How does a binder hold on to a helical surface where charged, polar and aromatic side chains sit side by side? That is the problem posed by this site on a lysozyme inhibitor LprI-like N-terminal domain-containing protein from Colwelliaceae. Covering an aromatic ring is generally favourable, but covering the polar groups beside it strips away their water, a cost that new hydrogen bonds must repay.

The target sequence: MSKNSFYCLALALCFLSNVSYAKKSIDECELTQKTTSGLSGCLDIVKHAVDRELQTWINNQVFILEEFASVTGRKAALNMFKRSQRNFITFRENDCRWQYLAISPGTGAASAYKKCYILVSQSRIKELESINP

The starting binder, a 117-residue nanobody: EVQLVESGGGLVQPGGSLRLSCVGSGRGFSRFAVGWYRQAPGQEPEFLARITSRGKLNYADSVKGRFTISRDLAKSTVYLQMDYLKPEDTAVYYCNALLSRRGISAWGQGTQVTVSS

This is the structural model for those sequences.
């Protein structure tokens, strides 16, 4: 086998691995991580991916409402959506922080916060996806 | 399904320029809106620019006048030209393809941009 054949095989294996750039999940983190710090770090990866996905759907809705405002001259729906999103951020923080505080200073408080954050954000993503079928 | 690969990241001095590429594969990529986002460690993701399938453009205020998004349909590629780069532009840059009416979103793996002297 030539050098080029090795590079082709390596690239193919990388493509298979890189398809799994798809999101880690809470369940995957819990199955693979054996320490509290390892679990917390794994959940950060999931949280960051969820943050990016959520931002995509928020921006999509803003762009739709900006176009509506531009055509009609009416900004009320856009403004209320932006307020709704600010309130969601506050709700998520509060809803996940009390769960942290219920465990702290016990171990696992950080992971409990991050799991809550991920699940609440995923629920919001699902809502935003459904609004404009 | 749509798959995305970012490239063009690297180290650049303040005031410099980079051009990022997002190459899409899969049927129907031309129908997707494509956007660029960035995320620095410990920061929330930031929207930068978007180009729709019809060619409509959106830019975040923070990058207007410095960043330009463009699309080459023949090459299935979306570009982000970044000029007058500053240290605060240091981040991982991601492209995203969205077909909103179908609830489809796809992300690339990200490409690192570092602006440092």

Every structure and outcome here is a computed prediction, plausible but untested by experiment. Residues are numbered sequentially along each chain, without an antibody numbering scheme.

The starting nanobody makes much of its contact through its framework, with Tyr37, Gln39, Pro45, Phe47, Tyr94 and Trp107 lying along the target between Asp51 and Phe63. Its CDR2 loop meets target Phe63 and Glu67, while CDR3 covers the patch from Glu53 to Asn60. Each trial makes one mutation in the best design so far, the template, and is judged against it.

In CDR3, binder Ser105 hydrogen-bonds to target Glu53. Would the S105G variant hurt the binder's grip on the target?

Prediction: Yes, it would sharply weaken modelled binding. No reliable bound pose emerges. Glycine has no hydroxyl and makes the backbone more flexible, and either could be responsible.

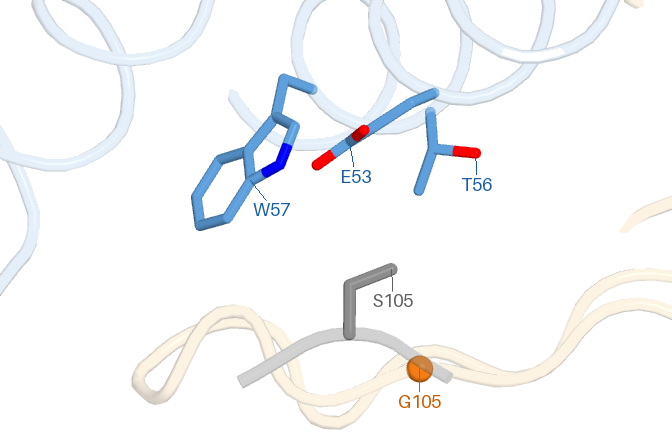
S105G, with the old side chain in gray, the new residue in orange, and target Glu53, Thr56 and Trp57 in blue. These views use one predicted model apiece and draw its polar contacts as dashes; the text counts only contacts that most of the models share.

Binder Gly103, also in CDR3, only grazes target Trp57. Does G103S reduce how well the binder holds on?

Prediction: No, the computed hold becomes much firmer. Ser103 rests against target Glu129. Elsewhere, binder Tyr37 and Asn96 gain hydrogen bonds to target Thr56, and binder Trp107 comes into contact with that threonine as binder Leu98 leaves it. The small side chain may help the loop settle and so seat the wider interface better. G103S is carried forward in the template.

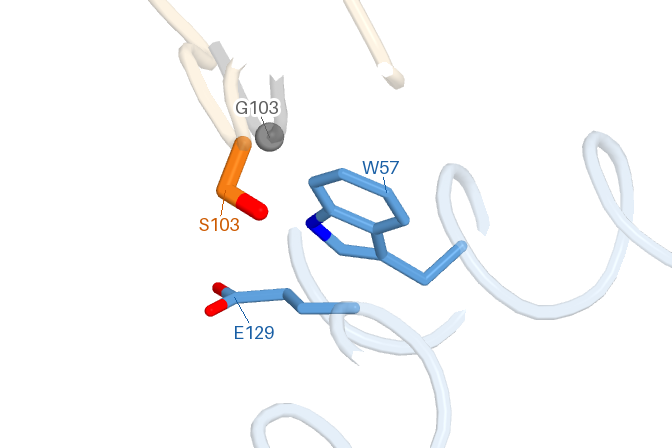
G103S beside target Trp57 and Glu129.

The binder's new Ser103 touches target Glu129. Does S103D favour or disfavour binding?

Prediction: It strongly disfavours binding in the model, leaving the nanobody's placement uncertain. Aspartate would bring a negative charge close to Glu129, so repulsion is a likely cause.

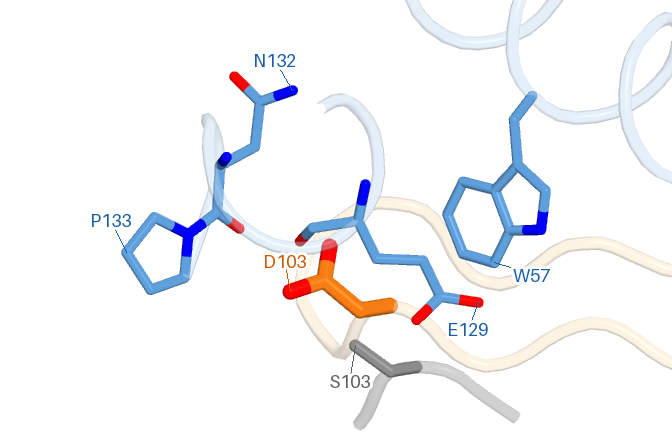
S103D with target Trp57, Glu129, Asn132 and Pro133.

Binder Ser105 still hydrogen-bonds to target Glu53 in this template. Would S105E hurt the grip?

Prediction: Yes, binding is expected to be far weaker, and no dependable complex is found. Glutamate probably replaces a hydrogen-bond donor with a longer side chain that repels Glu53.

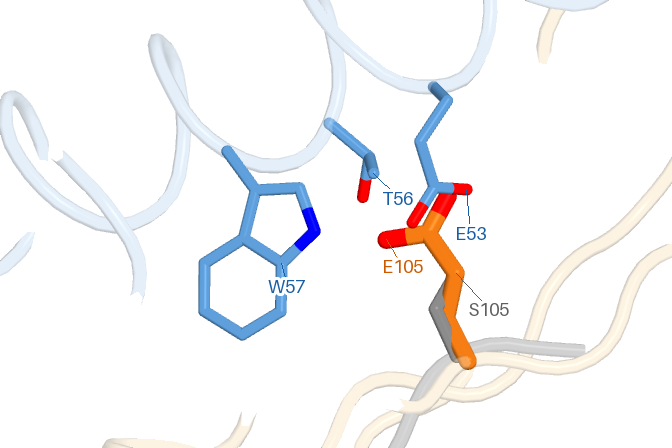
S105E laid onto the template's pose, near target Glu53, Thr56 and Trp57.

In the template, binder Ser100 of CDR3 lies against target Trp57. Does S100N loosen the hold?

Prediction: Yes, the predicted hold is greatly reduced. The pose is too uncertain to assign contacts, though asparagine's larger polar group may be hard to accommodate beside the tryptophan ring.

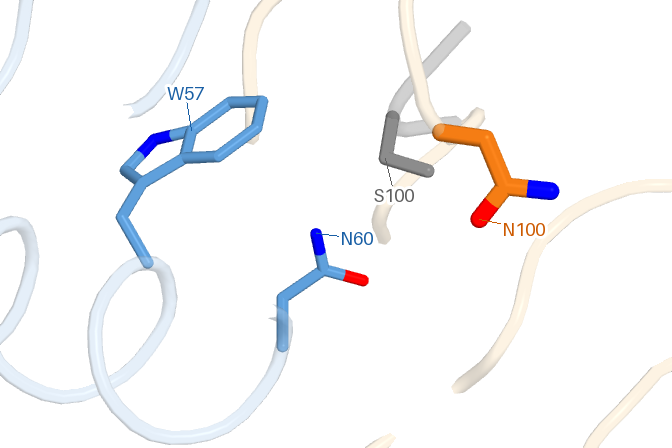
S100N overlaid on the template's pose, with target Trp57 and Asn60.

Nearby in CDR3, binder Leu98 nestles against target Trp57 and Asn60. Is L98Y favourable or unfavourable for binding?

Prediction: It is computed to be highly unfavourable, with no convincing bound arrangement. Tyrosine's long, rigid side chain may not fit the space that leucine occupies.

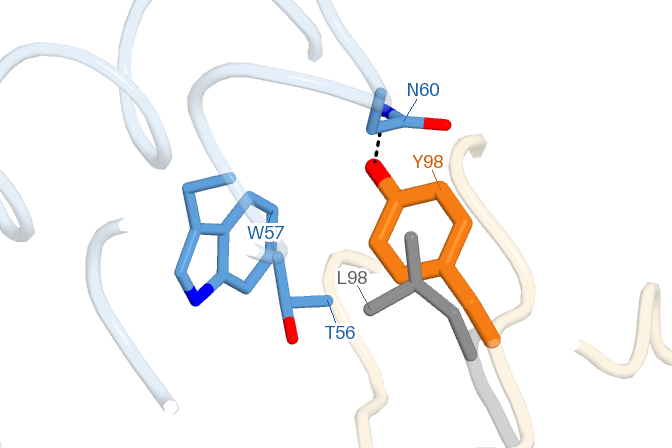
L98Y next to target Thr56, Trp57 and Asn60.

Arginine offers a flexible, charged alternative to that same leucine against target Trp57 and Asn60. Would L98R weaken the binder's grip?

Prediction: Yes, modelled binding falls steeply, and the nanobody cannot be placed with confidence. Arginine can stack on tryptophan, but here its length and the cost of burying a charge probably outweigh any such benefit.

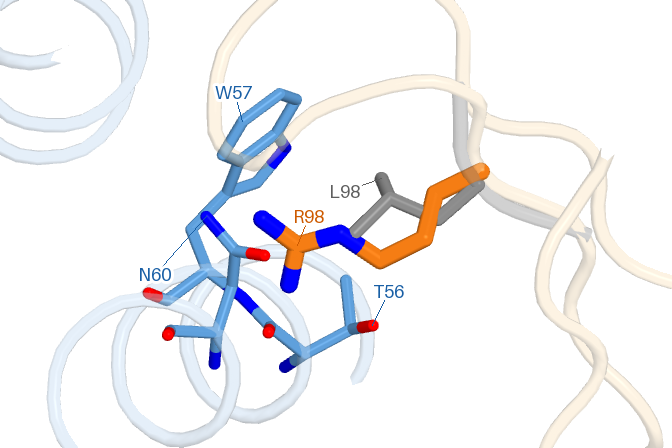
L98R laid onto the template's pose, beside target Thr56, Trp57 and Asn60.

Over in CDR2, binder Asn58 contacts target Phe63. Does N58F reduce how well the binder holds on?

Prediction: Yes, the expected hold is much poorer. Pairing aromatic rings sounds attractive, but no trustworthy pose results. Crowding is possible, although there are no contacts to confirm it.

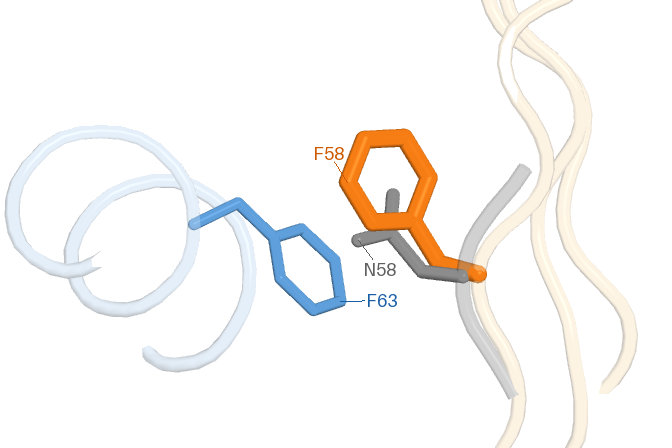
N58F superimposed on the template's pose, with target Phe63.

Replacing binder Ser105, the hydrogen-bond partner of target Glu53, with asparagine keeps the position neutral and polar. Does S105N favour or disfavour binding?

Prediction: It heavily disfavours predicted binding. Asn105 leans on target Thr56 and makes no hydrogen bond to Glu53. Binder Leu98 regains contact with Thr56, but binder Tyr37 loses its hydrogen bond and packing there, and binder Ser103 parts from target Glu129. Together with the glycine and glutamate results, this suggests that a short hydroxyl side chain has the reach that suits Glu53.

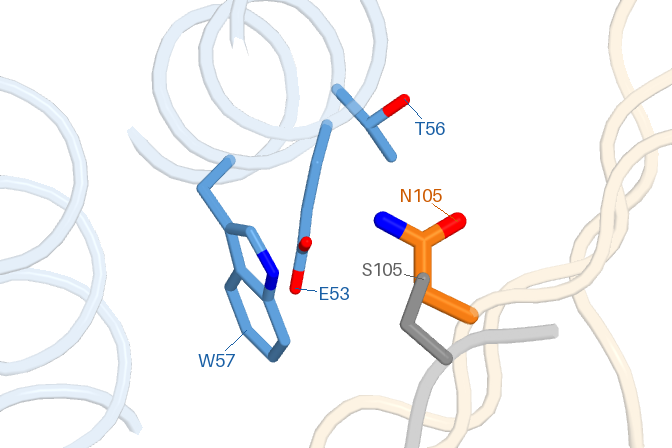
S105N among target Glu53, Thr56 and Trp57.

Binder Arg50, in CDR2, rests on target Phe63. Would R50K hurt the grip?

Prediction: Yes, it would greatly weaken computed binding, and the complex becomes uncertain. Lysine keeps the positive charge, so what matters may be arginine's flat guanidinium group, which can lie against an aromatic ring.

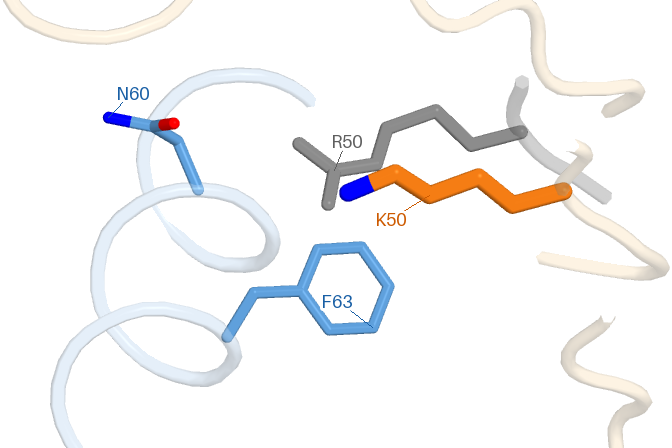
R50K alongside target Asn60 and Phe63.

Back in CDR3, L98W puts the largest aromatic side chain where binder Leu98 meets target Trp57 and Asn60. Does it lessen the hold?

Prediction: Yes, the modelled hold is far weaker, with no well-defined pose. As with tyrosine, excess bulk is a reasonable explanation.

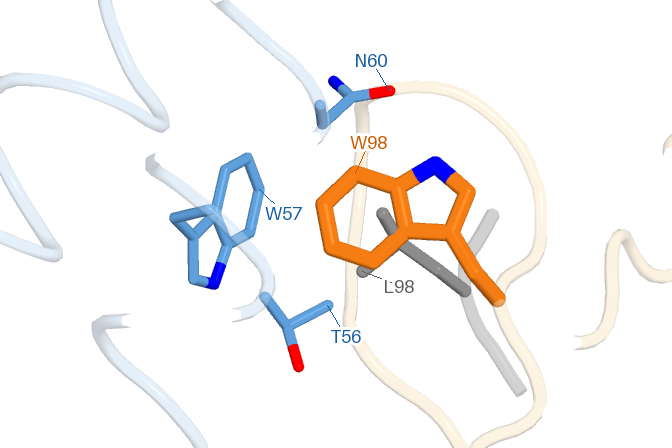
L98W with target Thr56, Trp57 and Asn60.

R50I swaps the binder's arginine on target Phe63 for a branched hydrocarbon side chain. Does this help or hinder binding?

Prediction: It is expected to hinder binding severely, and it yields no reliable structure for the complex. Taken with R50K, this suggests that neither charge nor hydrophobicity alone replaces arginine's shape and reach.

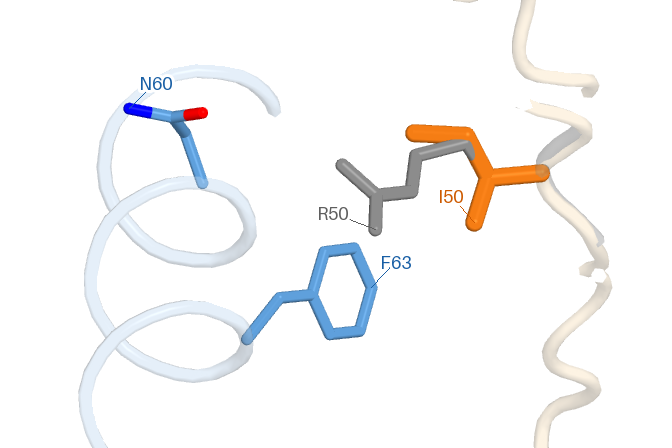
R50I laid onto the template's pose, near target Asn60 and Phe63.

At the base of CDR3, binder Asn96 both touches target Thr56 and hydrogen-bonds to it. Would N96P hurt the binder's grip?

Prediction: Yes, predicted binding would be much weaker, with the pose left in doubt. Proline removes the side-chain amide and the backbone NH, so it may both lose the bond to Thr56 and distort the strand leading into the loop.

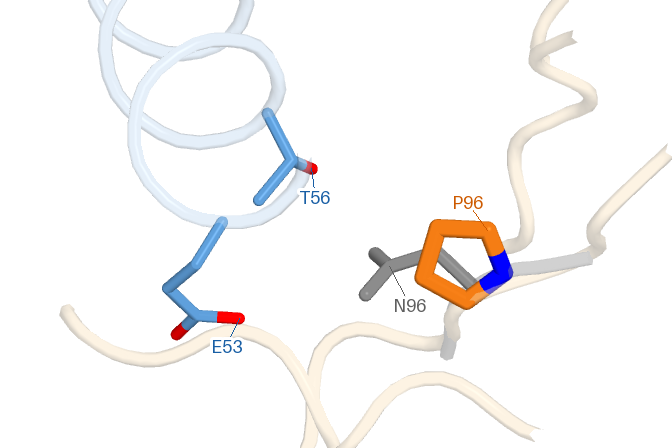
N96P overlaid on the template's pose, with target Glu53 and Thr56.

Phenylalanine offers a ring without polar groups in place of binder Leu98, which sits against target Trp57 and Asn60. Does L98F reduce the hold?

Prediction: Yes, the computed hold is reduced, though less drastically than with the other replacements here. Phe98 keeps leucine's partners and adds target Thr56, but binder Asn96 loses its packing against Thr56 and binder Ser100 loses touch with Trp57. The ring seems to fit at its neighbours' expense, consistent with the still larger side chains faring worse.

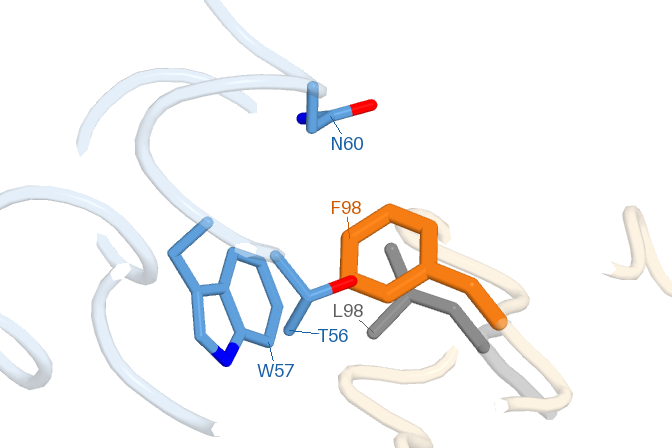
L98F beside target Thr56, Trp57 and Asn60.

Binder Ser100 lies against target Trp57, and S100P replaces it with a residue whose side chain closes onto the backbone. Does this favour or disfavour binding?

Prediction: It favours binding in the model. Pro100 sits against both Trp57 and Asn60 of the target. Its compact, nonpolar ring probably suits the tryptophan better than serine or asparagine does, and it may also steady the loop. S100P joins the template.

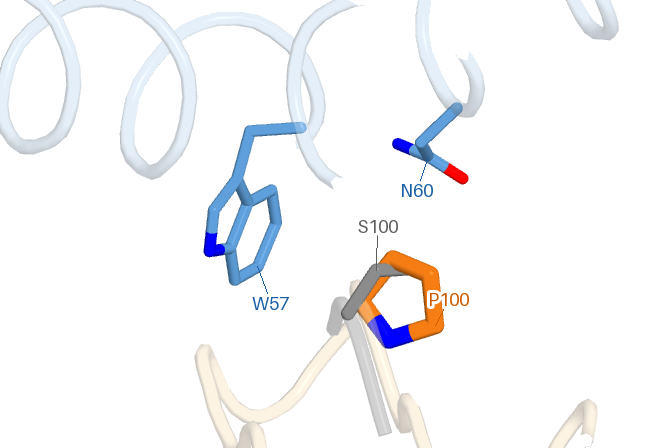
S100P with target Trp57 and Asn60.

The best design overall carries G103S and S100P. It has a confidently modelled interface and is predicted to bind far better than the starting nanobody.

Its sequence: EVQLVESGGGLVQPGGSLRLSCVGSGRGFSRFAVGWYRQAPGQEPEFLARITSRGKLNYADSVKGRFTISRDLAKSTVYLQMDYLKPEDTAVYYCNALLPRRSISAWGQGTQVTVSS

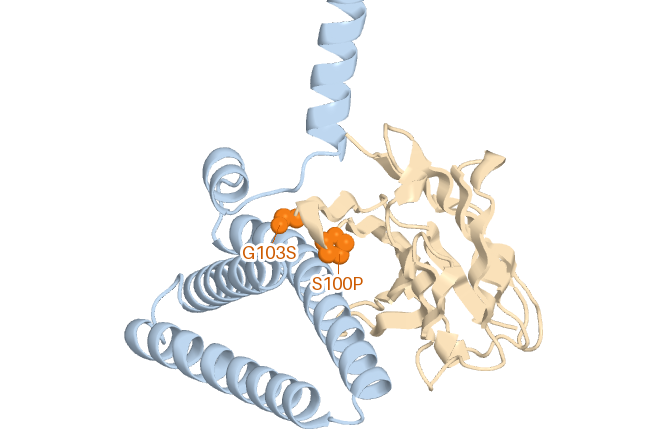
The whole final complex, with the target in pale blue, the binder in pale orange and the side chains from G103S and S100P as orange spheres.

What does this target want from a binder? The predictions favour a broad framework contact with a closely fitted CDR3. Binder Gln39 and Tyr94 hydrogen-bond to target Arg52, Trp107 to target Glu53, and Tyr37 to target Thr56 and Asn59. Binder Pro45 and Phe47 add packing, and Lys56 in CDR2 forms a salt bridge with target Glu67. None of these positions is varied here, so their importance is inferred from the structure alone.

Within the binder's CDR3, the predictions favour compact residues: asparagine at 96 to bond with target Thr56, leucine at 98 and proline at 100 to cover target Trp57 and Asn60, and serines at 103 and 105 beside target Glu129 and Glu53. In CDR2, they favour keeping Arg50 and Asn58 against target Phe63.

On the binder, they argue against acidic residues facing those glutamates, aromatic rings or arginine at 98, phenylalanine at 58, isoleucine at 50, proline at 96 and glycine at 105. Even conservative swaps such as R50K, S100N and S105N are predicted to be costly, so this surface appears to demand a close match in shape as well as chemistry.